The target is an Rrf2 family protein from Aureibacillus halotolerans.

Target sequence: MTTQRTEQIGPSKFRAAVHALAFLANRGTVVSSATLAAHIQSHATFLRRVMSALTQAGLVEAREGRDGGYLLKVPAHLITLADVHLALEPPHECEEHIGHLPSKACEQVVHDLDEQIIEVLKKTQVTVLDTLQMYTLEDLMTQG

Starting antibody Fv, numbered sequentially along each chain: VH: EVQLVESGGGLVQPGKSLKLSCEASGFTYGGNGKHWVRQAPGRGLESVAYISQRGSILKYADAVKGRFTVSRDNAKNLLFLQMNILKSEDTAMYYCAREGIRDVYWGQGTMVTVSS VL: DIQMTQSPSSLPASLGDRVTINCQASQDIGDHLNWYQQKPGKAPKLLIYYADNLADGVPSRFSGSGSGRDSSFTISSLESEDIGSYYCQQTYEELMTFGPGTKLEIK

Computed backbone of the complex, before any changes:
């Protein structure tokens, strides 16, 4: 029976991203990869993948060189948890093509059952994003 | 289509109160206004108030502190501005706004006139 | 509070001119600065976000630059539809703070 990992909060990428973004927001300056990895207690390879996704989404800026690292690009009050989720889990190509011409990879997804499955998954995603949209990084960083 | 619609403006006497509302619609997975910004006739833009998405952080311009209260109802996609002890210098077009990462949405405004 | 200043306050210009508007913040705000255009009787329209990024649907003749305390906004070749008021706005703090505005007019 799994115990330790099933008790962890949410997907590990999402948790790591939120912690990293919060740390960057609190520091307000460039933070080295080593410092950031130590803070979130993450393996360097895993952190690099997470930070790459956040950089590609425009939430973080990567700086090169000896004094390099990461800098928060978007102020904490503008970053919703939905923005973080989308940075880590961009929409799947097939899910976006319901109601449009499908790509070659998605042509077999347009069977009656597959259309129903995709519609359910689309509704689930909207519900997830509606919930995550209710929180910003700023909101989570504020103690009650 | 994304819309923010302000309401509740009007003519009011000094010392009285008004409550403004802003209703958000058309956002893909929900949304709400976060800012009140005003513009006196012939003047520039002046921030009035900010409320965080969860409502836990409130910020006010100095000119309105203690008189105005910003609030929200996220279930109904509503943003409010309670304006008490109104003064003639509060006369302005009041906009609600929602600032995102790459965009800012504005309503068309509601006019508040404070005059004897 | 972050104070924003803006110059010039009024800018008469001719069609085809290169136009530059300057903005200063009371503290270092990095790239956390927007530029807006406002037509009479209309809500502000976002032109530039994060100092130098063009908002969707904004013509390429508009540009922004700057970092820290000093920023500028440029129209490379003025067109008649560019008449209006222009505002800088800091996004560093939660409360939106605007420059006093620049009224751009045709000579």
């Amino acid at each position: 029976m799994t115990t330790q990992r099933t008790e962890q909060i949410g997907p590990s990428k999402f948790r790591a991203a939120v912690h990293a973004l919060a740390f960057l927001a609190n520091r307000g300056t460039v933070v080295s990869s080593a410092t950031l990895a130590a803070h979130i207690q993450s393996h360097a390879t895993f952190l690099r993948r997470v930070m790459s996704a956040l950089t590609q989404a425009g939430l973080v800026e990567a700086r090169e060189g000896r004094d390099g690292g990461y800098l928060l690009k978007v102020p904490a009050h503008l970053i919703t948890l939905a923005d973080v989720h989308l940075a880590l889990e961009p929409p799947h190509e097939c899910e976006e093509h319901i109601g449009h011409l499908p790509s070659k990879a998605c042509e077999q997804v347009v069977h009656d059952l597959d259309e129903q499955i995709i519609e359910v998954l689309k509704k689930t995603q909207v519900t997830v994003l509606d919930t995550l949209q209710m929180y910003t990084l700023e909101d989570l960083m504020t103690q009650g | 289509e994304v819309q923010l619609v302000e309401s509740g403006g009007g003519l009011v006497q000094p010392g009285k109160s008004l409550k403004l509302s802003c209703e958000a619609s058309g956002f893909t997975y929900g949304g709400n206004g976060k800012h009140w910004v005003r513009q006196a006739p012939g003047r520039g833009l002046e921030s009035v108030a900010y409320i965080s998405q969860r409502g836990s952080i409130l910020k006010y311009a100095d000119a309105v502190k203690g008189r105005f209260t910003v609030s929200r109802d996220n279930a109904k996609n509503l943003l409010f501005l309670q304006m008490n002890i109104l003064k003639s210098e509060d006369t302005a077009m009041y906009y609600c706004a929602r600032e995102g990462i790459r965009d800012v949405y504005w309503g068309q405004g509601t006019m508040v006139t404070v005059s004897s | 509070d972050i104070q924003m200043t803006q110059s010039p306050s009024s800018l008469p210009a001719s069609l085809g001119d290169r136009v530059t508007i300057n903005c200063q913040a009371s503290q270092d705000i990095g790239d956390h600065l927007n530029w807006y255009q406002q037509k009479p009787g209309k809500a502000p329209k976002l032109l530039i976000y994060y100092a130098d990024n063009l908002a969707d649907g904004v013509p390429s003749r508009f540009s922004g630059s700057g970092s820290g305390r000093d920023s500028s906004f440029t129209i490379s070749s003025l067109e008649s539809e560019d008449i209006g008021s222009y505002y800088c706005q800091q996004t560093y703090e939660e409360l939106m703070t605007f420059g006093p505005g620049t009224k751009l007019e045709i000579k």

All structures and effects on binding described here are computed, based on how a prediction judges the interface, and none is measured.

## Round 1: heavy-chain E99F

Heavy-chain E99F is predicted to be strongly deleterious relative to the starting design, which serves as the reference. The CDR-H3 glutamate rests against target L78. Phenylalanine might seem a natural partner for leucine, but the variant cannot be placed reliably on the target, so it is unclear whether added bulk or lost charge is responsible.

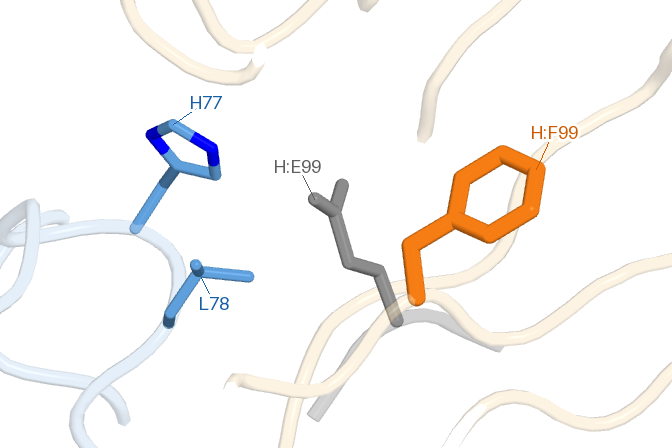
Heavy-chain E99F laid onto the reference pose near target H77 and L78, with the old side chain gray, the new one orange and target residues blue. Throughout, dashed lines are the polar contacts of just the one model drawn; the description keeps to bonds found in a majority of the models.

## Round 2: heavy-chain I101V

With heavy-chain I101V, predicted affinity is lower, and the reference stands. This CDR-H3 isoleucine packs against target V74 and D83. Valine keeps the branching and is only a carbon smaller, but its modelled pose is too uncertain to show what changes.

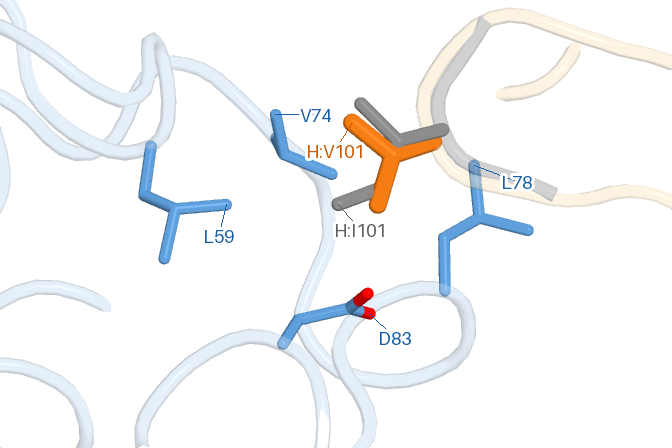
Heavy-chain I101V with target L59, V74, L78 and D83.

## Round 3: heavy-chain I101P, light-chain H32R/Y50L

Combining heavy-chain I101P with light-chain H32R/Y50L is computed to be highly unfavorable, and none is kept. In the reference, light-chain H32 in CDR-L1 meets target P75, light-chain Y50 in CDR-L2 covers target V74 and P75, and heavy-chain I101 also reaches V74. The mutations may disrupt packing around this nonpolar patch, but there is no dependable pose, and none can be blamed individually.

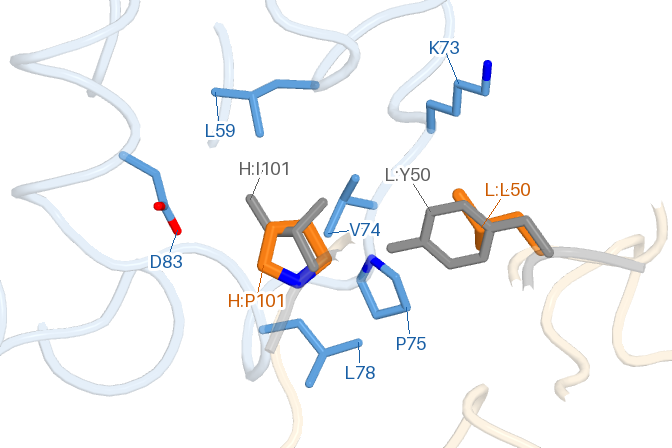
Heavy-chain I101P and light-chain Y50L around target V74, P75, L78 and D83.

## Round 4: heavy-chain Q53P

The heavy-chain Q53P variant is expected to be a stronger binder and becomes the reference. Like glutamine, proline lies against target M134 and T136, but its CDR-H2 neighbors gain contacts. Heavy-chain R54 adds a salt bridge to target D139 and a backbone hydrogen bond to M134, while heavy-chain S56 hydrogen-bonds to D139.

Proline restricts the backbone and may hold the loop in a shape suited to these bonds. That apparently outweighs heavy-chain Y29 leaving target A82 and Q133, and heavy-chain K34 losing its hydrogen bond to target H77.

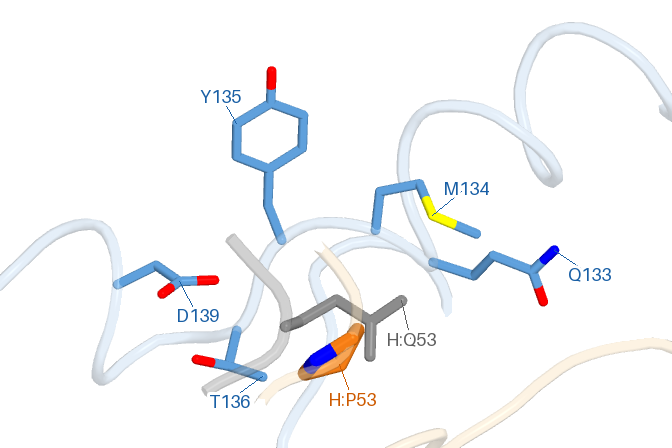
Heavy-chain Q53P beside target M134, T136 and D139.

## Round 5: heavy-chain Y29G

Heavy-chain Y29G is predicted to be neutral and is not adopted. The CDR-H1 tyrosine leans on target L129, whereas glycine only grazes D130 and Q133. Heavy-chain G31 gains a backbone hydrogen bond to target Q133 as heavy-chain R54 loses its bond to target M134. These changes may offset each other, or the ring may simply contribute little.

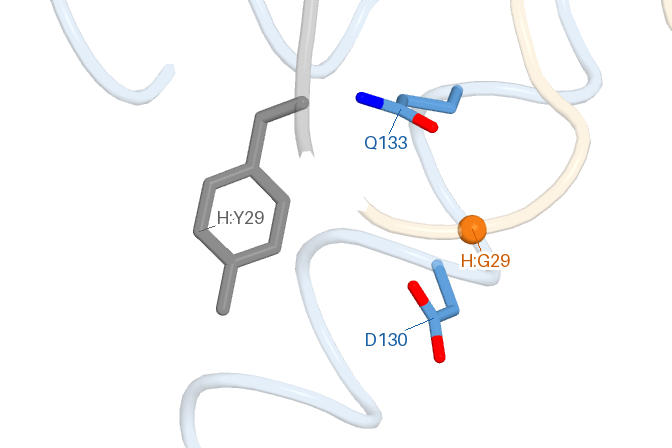
Heavy-chain Y29G near target D130 and Q133, with the old binder laid onto the new pose.

## Round 6: light-chain E93D

Predicted affinity is about the same with light-chain E93D, so glutamate stays. This CDR-L3 position goes from marginal contact with target H77 to a hydrogen bond made through its own backbone. The charge is conserved, and the new bond brings no evident advantage.

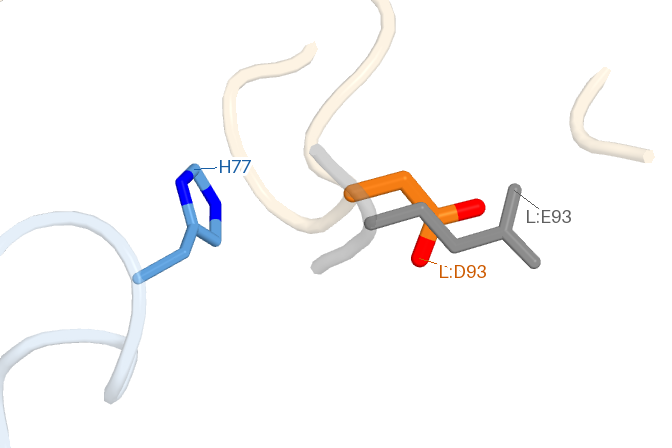
Light-chain E93D next to target H77.

## Round 7: heavy-chain G30R/I101M, light-chain H32W

Together, heavy-chain G30R/I101M and light-chain H32W are computed to be highly favorable, and all enter the reference. Heavy-chain R30 makes a backbone hydrogen bond to target Q133, which glycine only brushed. Heavy-chain M101 keeps isoleucine's contacts with target V74, L78 and D83 and extends to L59.

Light-chain W32 widens histidine's footprint on target V74 and P75 to include L72 and K73, and hydrogen-bonds to the K73 backbone. Elsewhere, heavy-chain Y29 regains target Q133, and light-chain E94 stops packing against target E138. Fuller coverage of nonpolar surface is a plausible explanation, though this round cannot divide the credit.

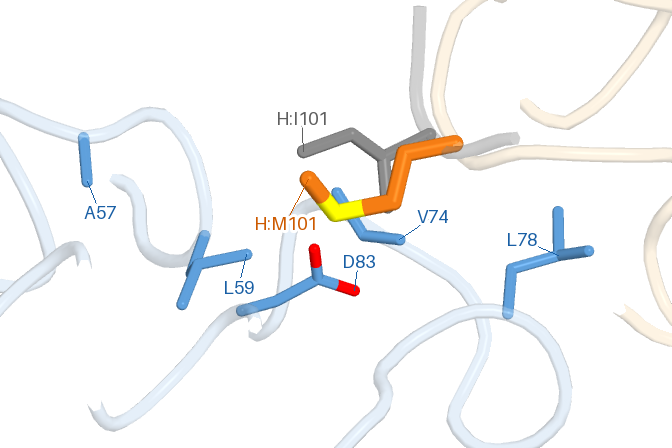
Heavy-chain I101M among target A57, L59, V74, L78 and D83.

## Round 8: heavy-chain R30S/M101A, light-chain E94S

Heavy-chain R30S/M101A with light-chain E94S is expected to bind about as well as the reference, which is retained. Heavy-chain S30 lacks the bond to target Q133, and heavy-chain A101 gives up methionine's packing, scarcely reaching target V74 and L78. Light-chain S94 still meets target H77 but removes a negative charge near target E138. Relief of that repulsion could balance the losses, or each change could matter little.

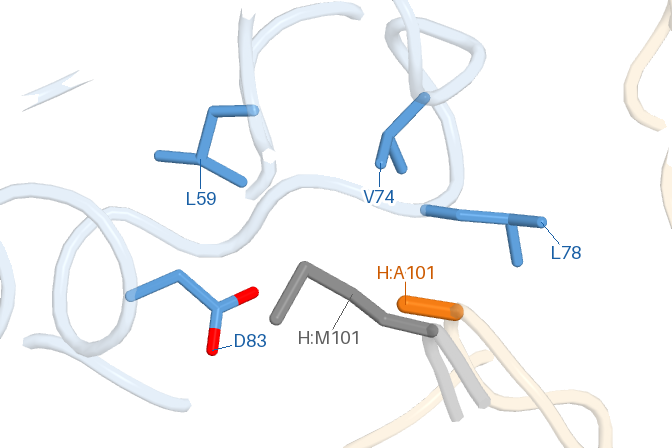
Heavy-chain M101A facing target L59, V74, L78 and D83.

## Round 9: heavy-chain E99L

Heavy-chain E99L gives much lower predicted affinity and is discarded. Leucine hardly reaches target L78, glutamate's packing partner. Heavy-chain M101 loses target D83, and heavy-chain R102 loses its hydrogen bond to the target A57 backbone. Light-chain Y50 trades target P75 for K73 and a hydrogen bond to E61, while light-chain D31 comes near the like charge of E61.

Since phenylalanine also fared poorly, glutamate's polarity or charge may help organize CDR-H3 in a way hydrophobic residues cannot.

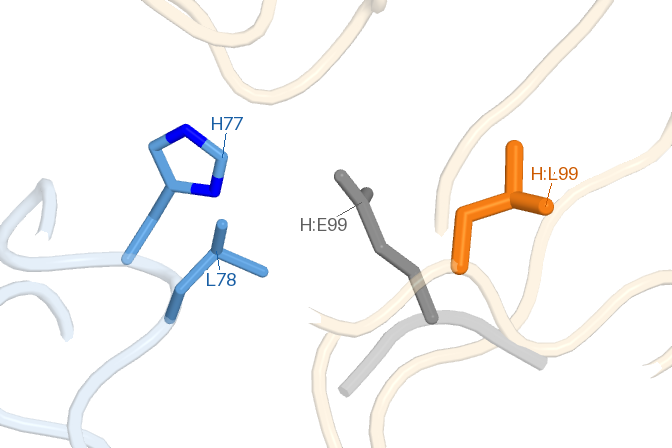
Heavy-chain E99L beside target H77 and L78.

## Round 10: heavy-chain G31R

The heavy-chain G31R variant is expected to be a far weaker binder, so glycine remains. Arginine preserves this CDR-H1 position's backbone hydrogen bond to target Q133 and adds packing against Q133 and M134. Heavy-chain Y29 picks up target L86, while heavy-chain framework residue N74 loses target M134. The contacts do not explain so large a penalty; perhaps the loop needs glycine's small size or backbone freedom.

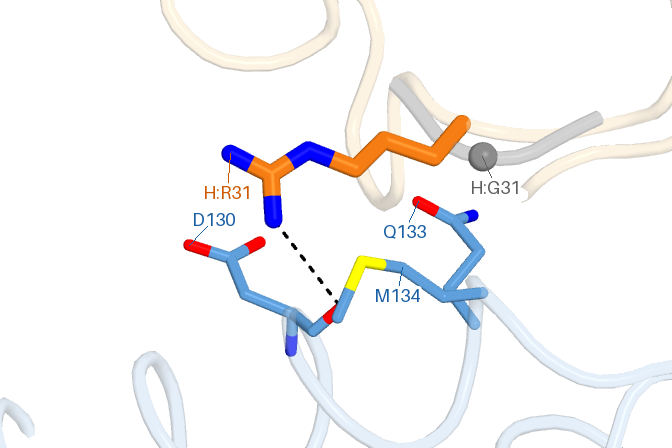
Heavy-chain G31R with target D130, Q133 and M134.

## Round 11: light-chain G30R

Light-chain G30R is predicted to be beneficial and is carried forward. Glycine at this CDR-L1 position has no consistent target contact, whereas arginine lies along target L71 and hydrogen-bonds to the L72 backbone. Its long aliphatic stem and hydrogen-donating tip suit a leucine beside an accessible backbone carbonyl. This reach probably more than repays light-chain W32's loss of contact with target L72.

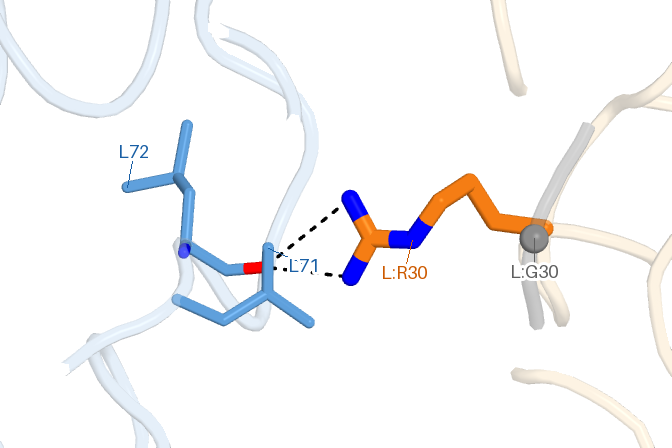
Light-chain G30R alongside target L71 and L72.

## Round 12: light-chain W32H

The reversion light-chain W32H is computed to be strongly unfavorable, and tryptophan is kept. Histidine retains the hydrogen bond to the target K73 backbone and the contact with P75, but no longer packs against K73 or V74. Heavy-chain M101 also loses target L78, light-chain T91 loses its backbone bond to target H77, and light-chain E94 moves against target E138.

This isolates a mutation from round 7. Because the K73 bond survives, tryptophan's value probably lies in its broader ring surface.

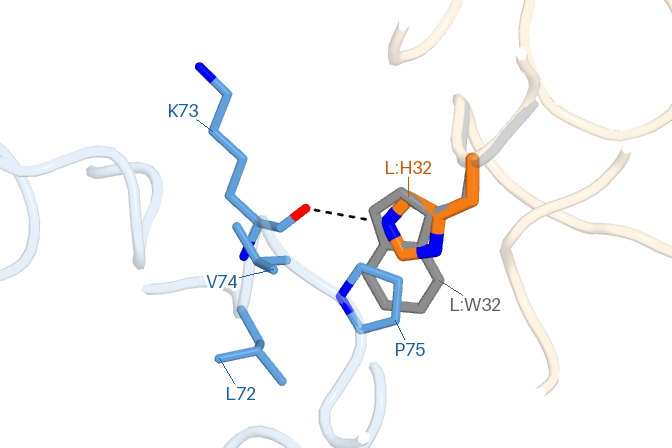
Light-chain W32H over target L72, K73, V74 and P75.

## Round 13: light-chain M96R

For light-chain M96R, predicted affinity is lower, leaving the reference unchanged. The CDR-L3 methionine makes no persistent contact with the target. Arginine only skims target H77 and L78, and light-chain E93 loses its backbone bond to H77. A charge brought near the interface without a partner may cost more to desolvate than it returns.

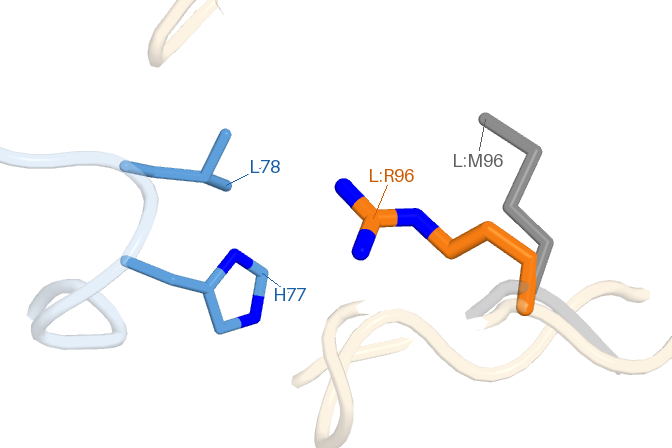
Light-chain M96R near target H77 and L78.

## Round 14: heavy-chain R54V

Heavy-chain R54V is predicted to be deleterious and is dropped. Valine maintains the packing against target M134 and Y135, but cannot reproduce arginine's salt bridge to D139 or its hydrogen bond to the G144 backbone. Those polar interactions therefore appear to matter in CDR-H2.

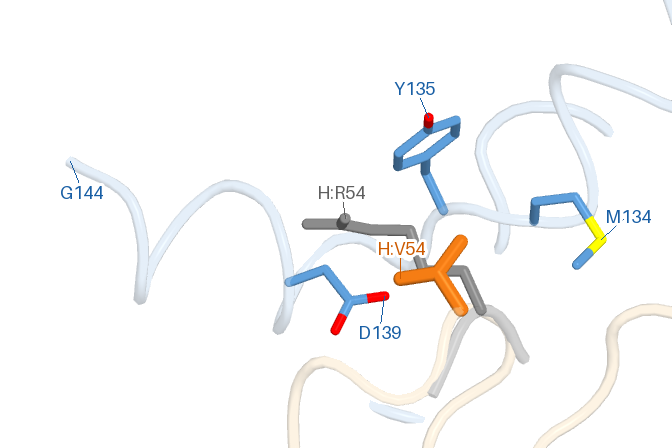
Heavy-chain R54V with target M134, Y135, D139 and G144.

## Round 15: heavy-chain Y29K

Heavy-chain Y29K leaves predicted affinity essentially unchanged, and tyrosine stays. Packing against target L129 and Q133 is exchanged for a salt bridge to target D83. Taken with the glycine result, this suggests a tolerant position that does not require an aromatic ring.

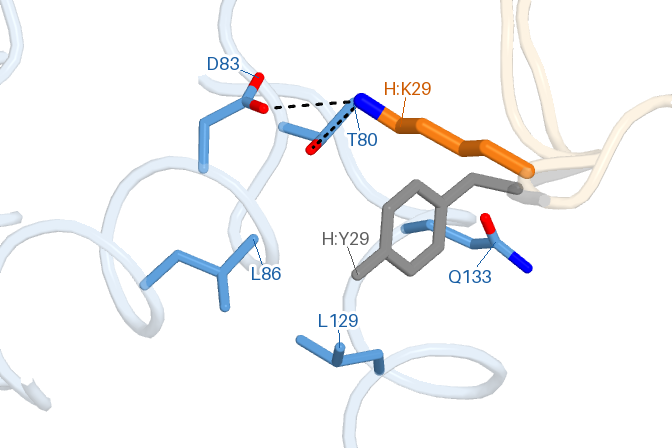
Heavy-chain Y29K among target T80, D83, L86, L129 and Q133.

## Round 16: light-chain Y92D

Light-chain Y92D is computed to be neutral and is not retained. Both tyrosine and aspartate make only glancing contact with target P75 and H77. This CDR-L3 side chain is probably too peripheral for its size or charge to count for much.

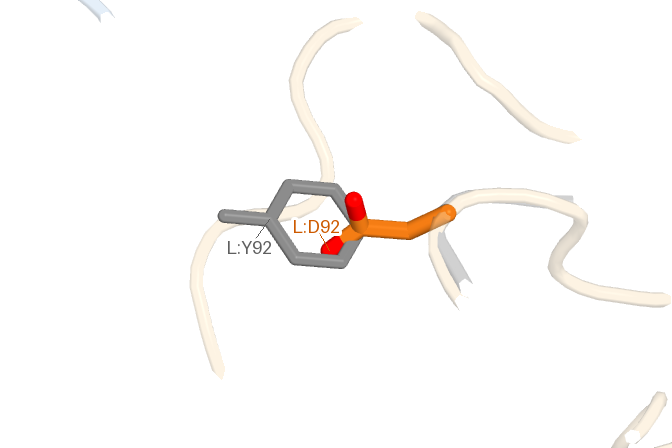
Light-chain Y92D, with no target residue close enough to be drawn.

## Round 17: light-chain E93T

The light-chain E93T variant is expected to be a comparable binder, so the reference holds. Threonine makes the same backbone hydrogen bond to target H77 as glutamate. An interaction through the main chain would explain why both threonine and aspartate are tolerated.

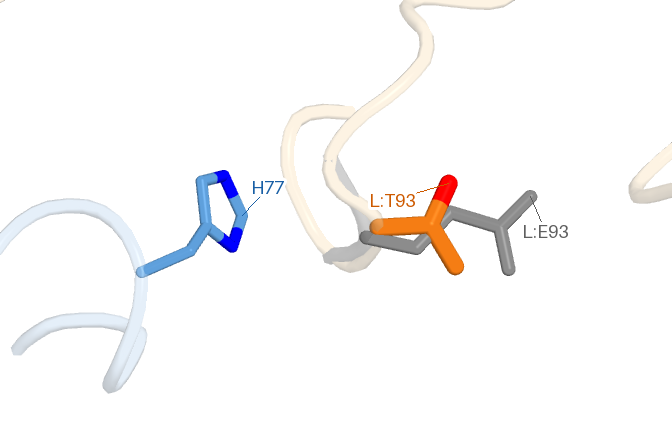
Light-chain E93T beside target H77.

## The resulting design

The best design is the reference from round 11, carrying heavy-chain G30R/Q53P/I101M and light-chain G30R/H32W. Its predicted affinity is much higher than that of the starting design, and its interface is modelled with confidence.

Final sequence: VH: EVQLVESGGGLVQPGKSLKLSCEASGFTYRGNGKHWVRQAPGRGLESVAYISPRGSILKYADAVKGRFTVSRDNAKNLLFLQMNILKSEDTAMYYCAREGMRDVYWGQGTMVTVSS VL: DIQMTQSPSSLPASLGDRVTINCQASQDIRDWLNWYQQKPGKAPKLLIYYADNLADGVPSRFSGSGSGRDSSFTISSLESEDIGSYYCQQTYEELMTFGPGTKLEIK

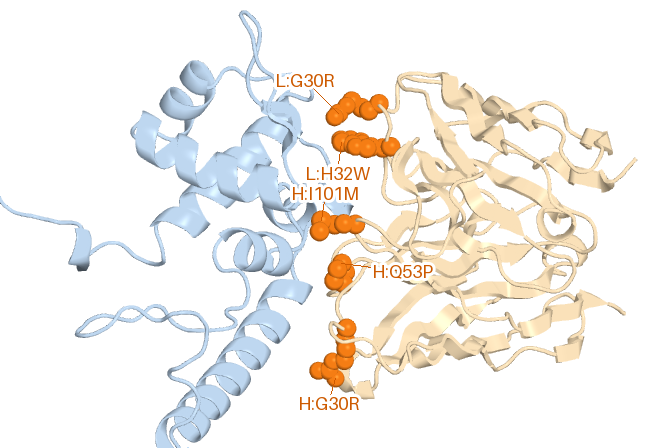
The whole final complex, with the target pale blue, the binder pale orange and side chains that differ from the start as orange spheres.

## What this target wants from a binder

Along target L71 to P75, the predictions favor large side chains that both pack and hydrogen-bond to the backbone: tryptophan at light-chain 32 and arginine at light-chain 30, with light-chain Y50 packing nearby. Around target M134 to D139, they favor proline at heavy-chain 53 and an arginine at heavy-chain 54 to pair with D139.

Near target L78, glutamate is preferred at heavy-chain 99. Methionine at heavy-chain 101 covers the adjoining nonpolar patch, but its own contribution is unresolved: valine is computed to be less favorable than isoleucine, yet alanine is tolerated in a combination. Heavy-chain 29 and light-chain 92 and 93 accept the substitutions tried.

The predictions argue against hydrophobic replacements at heavy-chain 54 or 99, a smaller ring at light-chain 32, and arginine in place of heavy-chain G31 or light-chain M96. Arginine is most clearly favored where its tip finds a carboxylate or backbone partner on the target.